The target was an acylphosphatase from Thermoprotei.

Target sequence: MLKGCIFISEASEKHLGRVVIRVRGIVQRVGFRYWIYKHAKKRSLAGFVKSEPDGSLLIVAEGPKKDLEYLIEVSREGPPSAVVEDIEVRWEDYKGEFQEFKIAF

Starting nanobody, numbered sequentially along the chain: QVQLQESGGGLVQAGGSLRLSCAASGRGASSVAIGWFRKAPGKEREFVAAISADRIIKYYADSVKGRFAFSRDNAKNTVYLQMNSLKPEDTAVYYCVATFRGLYSYDDEDGYDYWGQGTQVTVSS

Predicted complex (target, then binder):
Amino acid sequence: MLKGCIFISEASEKHLGRVVIRVRGIVQRVGFRYWIYKHAKKRSLAGFVKSEPDGSLLIVAEGPKKDLEYLIEVSREGPPSAVVEDIEVRWEDYKGEFQEFKIAF
Amino acid sequence: QVQLQESGGGLVQAGGSLRLSCAASGRGASSVAIGWFRKAPGKEREFVAAISADRIIKYYADSVKGRFAFSRDNAKNTVYLQMNSLKPEDTAVYYCVATFRGLYSYDDEDGYDYWGQGTQVTVSS
């Protein structure tokens, strides 16, 4: 049992990740947070999206690495009114910090 | 076939700045993702930074985050890496690298098919 739990846990952790994404451009007041929220919920990712005082968006998300890659791509696209000029991405180890995906204020 | 030419290396005092350039030429040069790796004496070659082909998505190694940044220059097929607050441990040969395969393995040197000759950056105390 202990050995099996270790293997299952290690396999699950290796498929899971965490990403921190900062999006800059015309990205606030254009429906971007809801765009991100909708896509993250569709993939059952956990985390948040937040508007920052400098005009950027901050996204922190955890879940399967393939779904996190998808979230990066939808952030690149953005909703129709957005103009995405810059995205900075940092991958981190999965922490299990979040229970759901939220729009933060 | 893509050829890469680095420039902008040199000697600088700690705390100083340098700007590295990587000019891509050849078929498909406008469609490659571009990155930087560095090799310091006595250390393994390591990832520094990478930028997507459309120049929107950027990745930085933790050791350079906040100090190094890709410029928003309009030069065709040339990317610039601004290196600020340089430290002696940034001393290395810096290699420009490129790939058509996207940045799924941005920090793995095996993800890059084209390599420049390297440019020396030396940061003195």

All the structures and outcomes here were computed by a model, and none was measured in an experiment.

We began in the nanobody's CDR2 with K58T and Y59D, and the mutant came out behind the starting design in the prediction. Lys58 had formed a salt bridge with the target's Asp86 and backbone hydrogen bonds with its Ile87 and Val89, while Tyr59 had rested against Val89. The mutant could not be placed with confidence. Losing the charge pair and putting an acid beside a hydrophobic residue were both plausible causes.

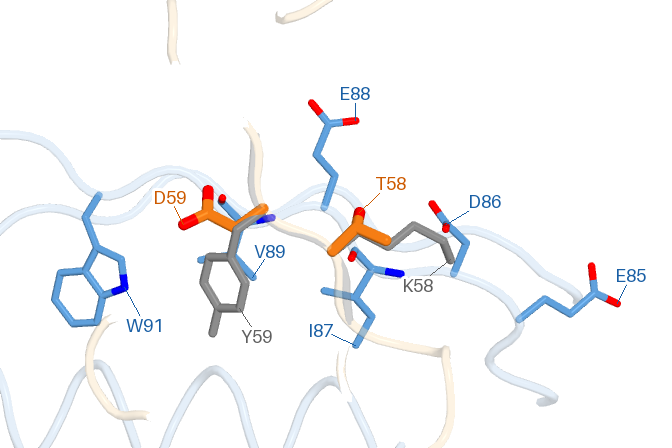
K58T and Y59D, overlaid on the earlier pose near target Asp86, Ile87 and Val89, with old side chains gray, new ones orange and target residues blue. The close-ups each come from a single predicted structure, whose polar contacts are dashed; the text counts only contacts that most of the models share.

Next came I57Y, which was predicted to weaken binding. The binder's Ile57 had packed against Arg76, on a target helix, and Ile87, on a strand. With tyrosine, the model found no reliable pose. Perhaps the ring was too bulky for the space between them.

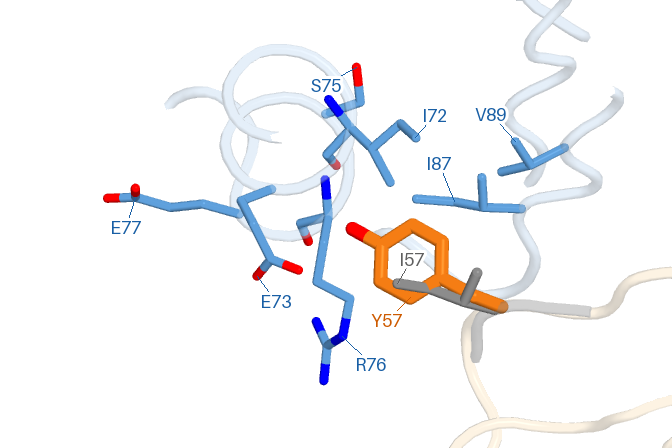
I57Y, overlaid on the earlier pose near target Ile72, Arg76 and Ile87.

Y59R, on its own, also fell behind in the prediction and left the binding mode uncertain. Arginine offered a flexible, charged chain where a flat ring had lain against the target's Val89, probably a poor trade on a nonpolar surface.

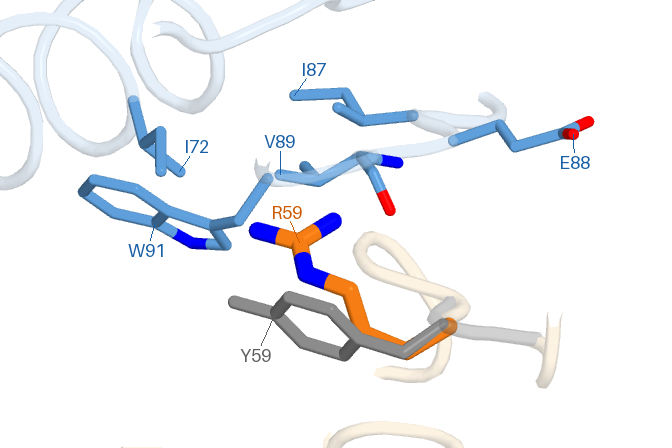
Y59R, overlaid on the earlier pose near target Ile72, Val89 and Trp91.

With I57L, the model again expected weaker binding and gave no dependable pose. Leucine is as large and about as hydrophobic as isoleucine, so bulk alone could not explain the trouble at this position. The fit against the target's Arg76 and Ile87 seemed to depend on where the side chain branched.

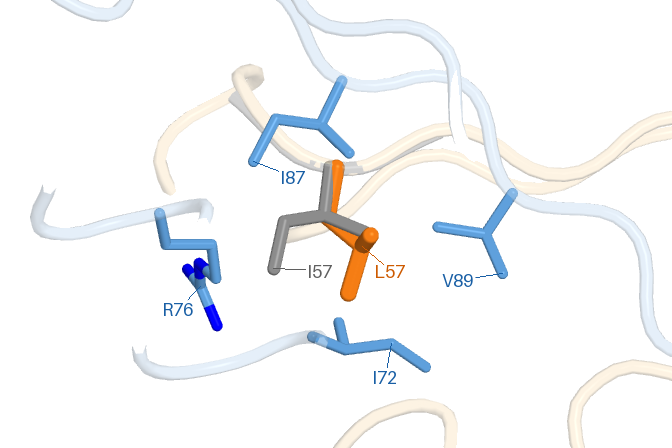
I57L beside target Ile72, Arg76 and Ile87.

A33G in CDR1, together with G111R in CDR3, left predicted binding about the same. Neither position touched the target consistently, before or after. We kept the starting design as the current lead.

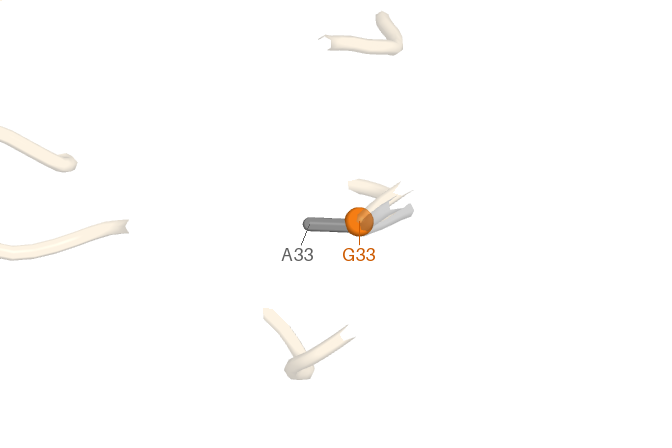
A33G, with no target residue close enough to be drawn.

The mutant carrying D54N and I57F came out behind in the prediction, without a trustworthy pose. Asparagine lacked the charge that the binder's Asp54 had used in a salt bridge with the target's Arg76. Phenylalanine put another ring in place of Ile57, which had leaned on that same arginine. Either could have been responsible.

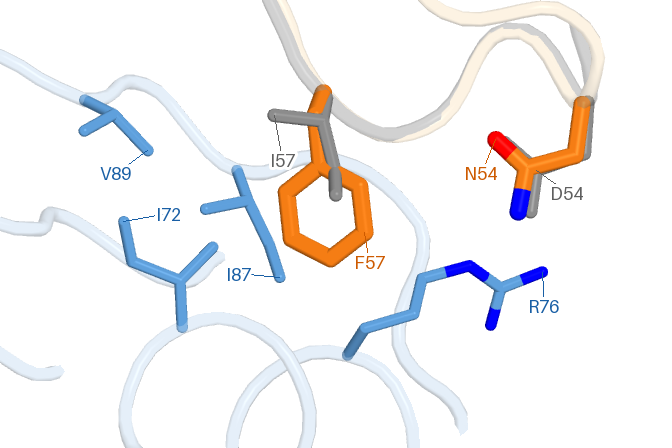
D54N and I57F, overlaid on the earlier pose near target Arg76 and Ile87.

Y59L was predicted to weaken binding as well. Leucine might have seemed a natural partner for the target's Val89, yet the model could not settle on a pose. Hydrophobicity was apparently not enough, and the breadth of the tyrosine ring, or its hydroxyl, may have mattered.

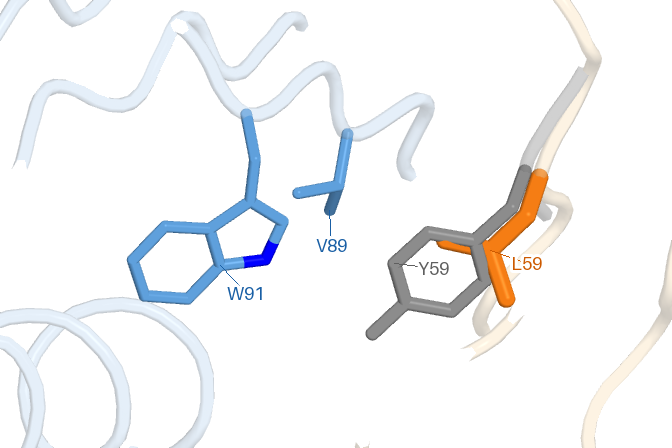
Y59L, overlaid on the earlier pose near target Val89 and Trp91.

Then came D107Y, in CDR3, which came out ahead in the prediction. Asp107 had made no lasting contact, whereas tyrosine formed a hydrogen bond with Glu69 on the target's helix. A neutral donor with a longer reach presumably suited that acidic neighbor better than another acid did.

Contacts shifted elsewhere too. In the binder's framework, Tyr60 gained a backbone hydrogen bond with the target's Val89, and Asp62 came against the target's Glu92, despite their like charges. The binder's Ile56 stopped packing on the target's Ile87. This mutant became the current lead.

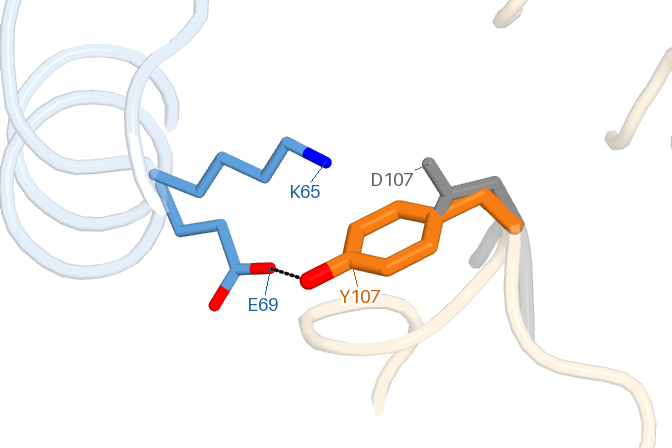
D107Y near target Lys65 and Glu69, with the old binder overlaid on the new pose.

On that background, Y104R was predicted to weaken binding. The binder's Tyr104 had packed against the target's Glu69. Arginine looked like a good match for an acidic helix, but it only grazed Glu69 and Glu73, and the packing between binder Asp62 and target Glu92 disappeared. The ring's contact seemed to be worth more than an opposite charge that formed no salt bridge.

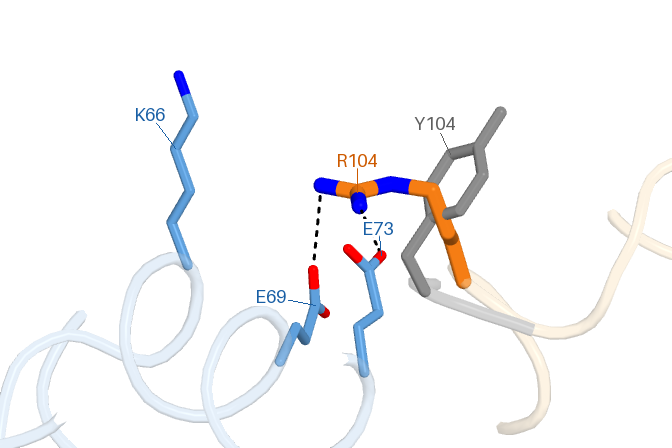
Y104R beside target Lys66, Glu69 and Glu73.

Y107S finished behind the current lead in the prediction. Serine kept a hydroxyl but made no stable contact, so the hydrogen bond to the target's Glu69 was gone, along with binder Asp62's packing on target Glu92. This suggested that tyrosine offered more than the removal of an acid, and that its size was needed to reach the target.

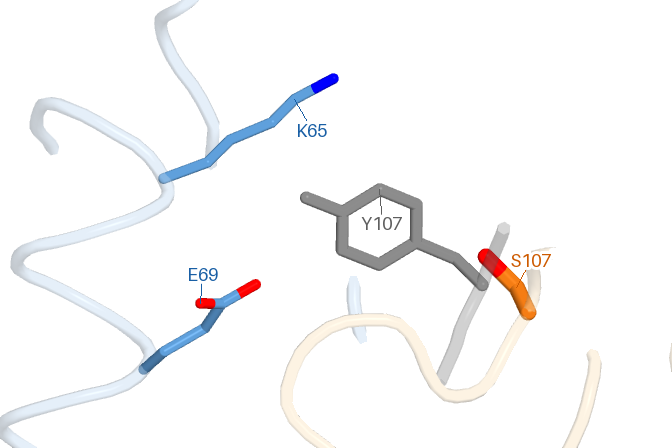
Y107S near target Lys65 and Glu69.

Back in CDR2, I56T with Y59K was predicted to weaken binding greatly. Ile56 had packed on the target's Arg76, Glu85 and Asp86, with its backbone hydrogen-bonded to Ile87. Tyr59, in the current lead, lay against the target's Ile72 and Val89. Both mutations traded packing surface for polarity, which may explain why no convincing pose remained, though their effects could not be separated.

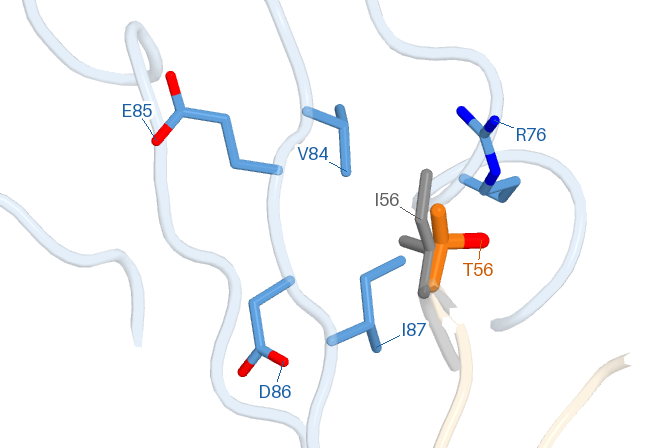
I56T, overlaid on the earlier pose near target Arg76, Glu85, Asp86 and Ile87.

Combining Y59R with Y107S put the mutant far behind in the prediction, with its placement unresolved. Each mutation had already done poorly alone. Together they removed the ring lying on the target's Ile72 and Val89 and the ring bonding to its Glu69, probably loosening the hold of two loops at once.

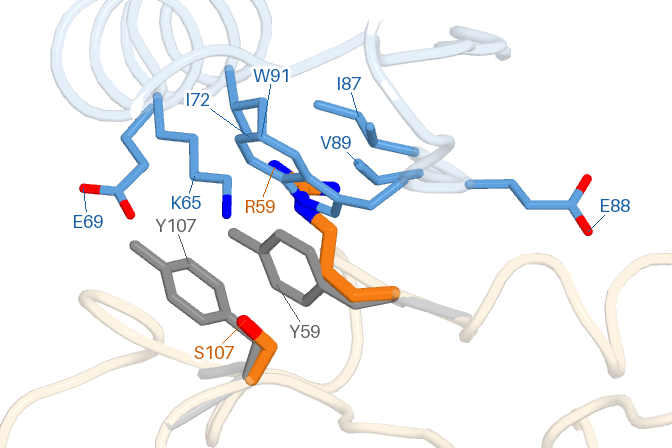
Y59R and Y107S, overlaid on the earlier pose near target Glu69, Ile72 and Val89.

For D54E with Y104W, the model expected much weaker binding and offered no reliable pose. Both mutations kept the general chemistry while enlarging the side chain. Glutamate might have misaligned the salt bridge to the target's Arg76, or tryptophan might have crowded the place where Tyr104 had met the target's Glu69. The mutant could not tell us which.

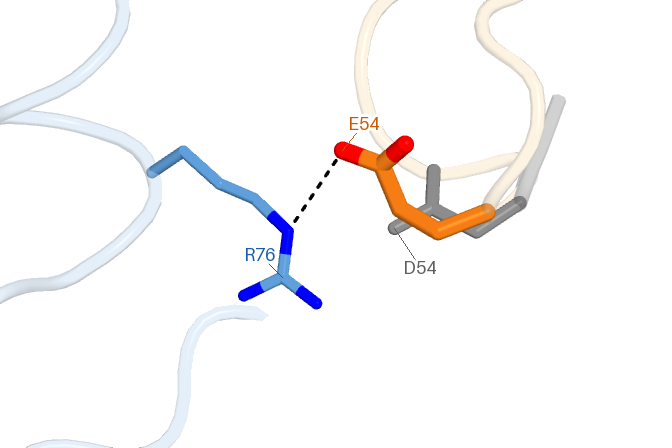
D54E beside target Arg76.

I57L returned, now on the lead carrying Tyr107, and came out far behind in the prediction. Here the binder's Ile57 had touched the target's Ile72 as well as Arg76 and Ile87. Leucine once more left the pose in doubt, strengthening the inference that this spot between helix and strand favored isoleucine's particular shape.

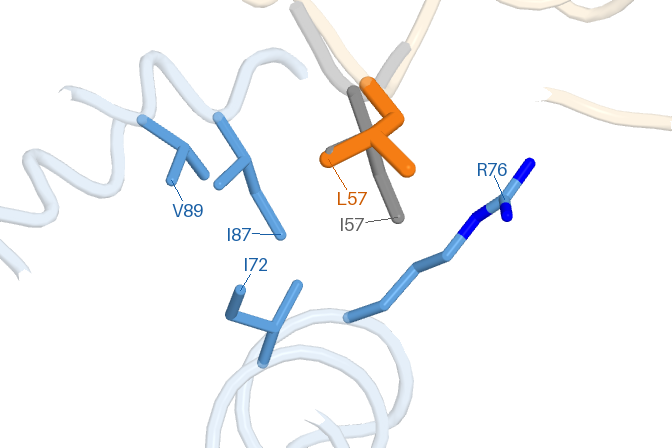
I57L among target Ile72, Arg76, Ile87 and Val89.

F100R, in CDR3, was predicted to strengthen binding. Neither phenylalanine nor arginine held a contact with the target, so the contacts did not explain the gain. An effect on the loop's shape, or a distant attraction to the acidic surface, was only a guess. Arg100 joined Tyr107 in the current lead.

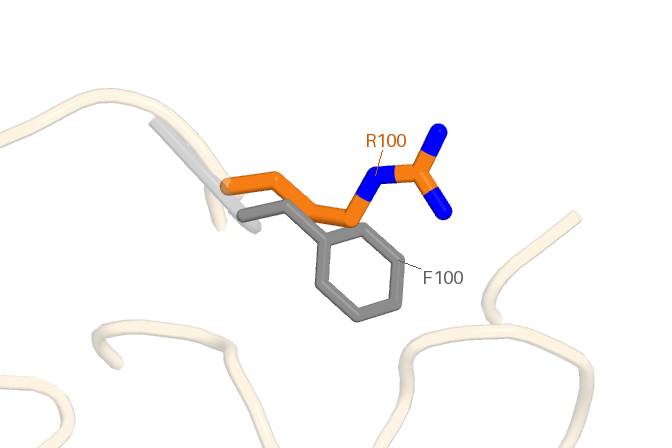
F100R, with no target residue close enough to be drawn.

Further along that loop, S105Y fell far behind in the prediction. The binder's Ser105 had only brushed the target's Glu69, and with tyrosine the model lost confidence in the pose. There may have been no room for a large ring so close to the helix.

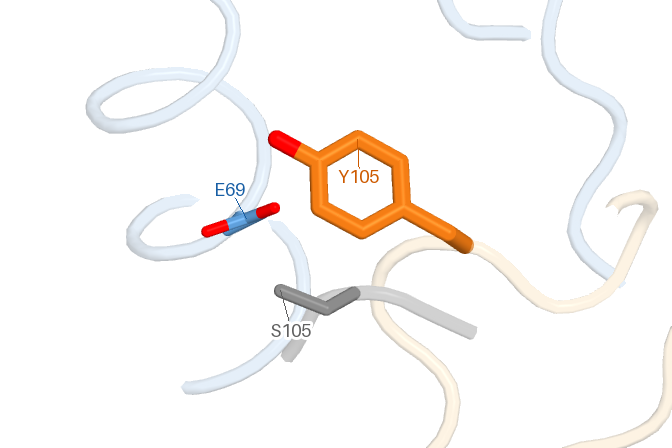
S105Y beside target Glu69.

G102N paired with S105G came out ahead in the prediction. The binder's position 102 stayed clear of the target, and Gly105 skimmed the target's Glu69 much as serine had. The binder's Tyr107 even gave up some packing against the target's Lys65, so no added contact accounted for the result. Moving a glycine within CDR3 may have let the loop sit more comfortably, but neither mutation could be credited alone. Both were carried into the current lead.

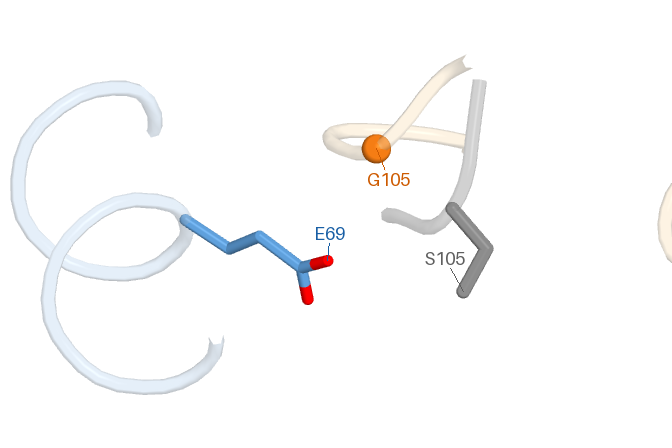
S105G beside target Glu69.

I56Y was predicted to weaken binding sharply, and it yielded no credible pose. The binder's Ile56 had sat against the target's Arg76, Glu85 and Asp86 while its backbone bonded to Ile87. A bulky ring could have disturbed that packing and pulled the two backbones apart.

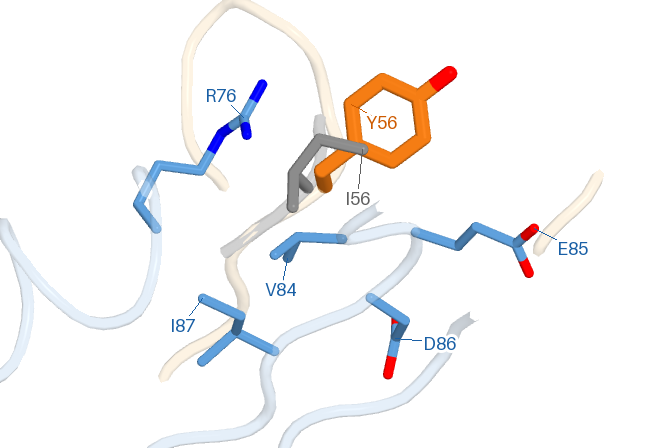
I56Y, overlaid on the earlier pose near target Arg76, Glu85, Asp86 and Ile87.

The best design overall therefore carried F100R, G102N, S105G and D107Y, all in CDR3. It came out far ahead of the start in the prediction, although the model was only moderately confident of its interface.

Final nanobody: QVQLQESGGGLVQAGGSLRLSCAASGRGASSVAIGWFRKAPGKEREFVAAISADRIIKYYADSVKGRFAFSRDNAKNTVYLQMNSLKPEDTAVYYCVATRRNLYGYYDEDGYDYWGQGTQVTVSS

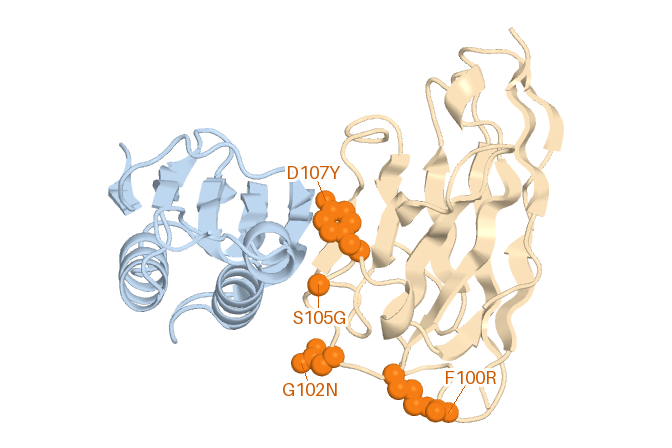
The whole final complex, with the target pale blue, the binder pale orange and the side chains that differ from the start as orange spheres.

So what did this target want from a binder? Above all, the predictions favored a backbone running along its strand, with the binder's Ile56, Lys58 and Tyr60 hydrogen-bonded to the target's Ile87 and Val89. Around that pairing, they favored a compact hydrophobic residue at 56, isoleucine at 57 against the target's Ile72, Arg76 and Ile87, and tyrosine at 59 against its Val89 and Trp91. Salt bridges joined binder Asp54 to target Arg76, Lys58 to Asp86 and, in the final model, Asp62 to Arg90. The first two were only ever altered alongside other mutations and the third never was, so their individual worth remained uncertain.

In CDR3, the predictions favored tyrosines at 104 and 107, with a small residue at 105. In the final model, the binder's Tyr104 lay on the target's Glu73, while Tyr106 and Tyr107 packed on its Trp91. The earlier hydrogen bond to Glu69 was no longer present, so Tyr107 may have served as much through its ring as through its hydroxyl. Arg100 and, together with Gly105, Asn102 were favored without directly touching the target.

The predictions argued against reshaping the binder's Ile57, replacing Tyr59 with a charged or aliphatic side chain, forcing a large ring into 56 or 105, and putting a short polar or acidic residue at 107. They also warned against trading the well-packed ring at 104 for a positive charge simply because the target nearby was acidic.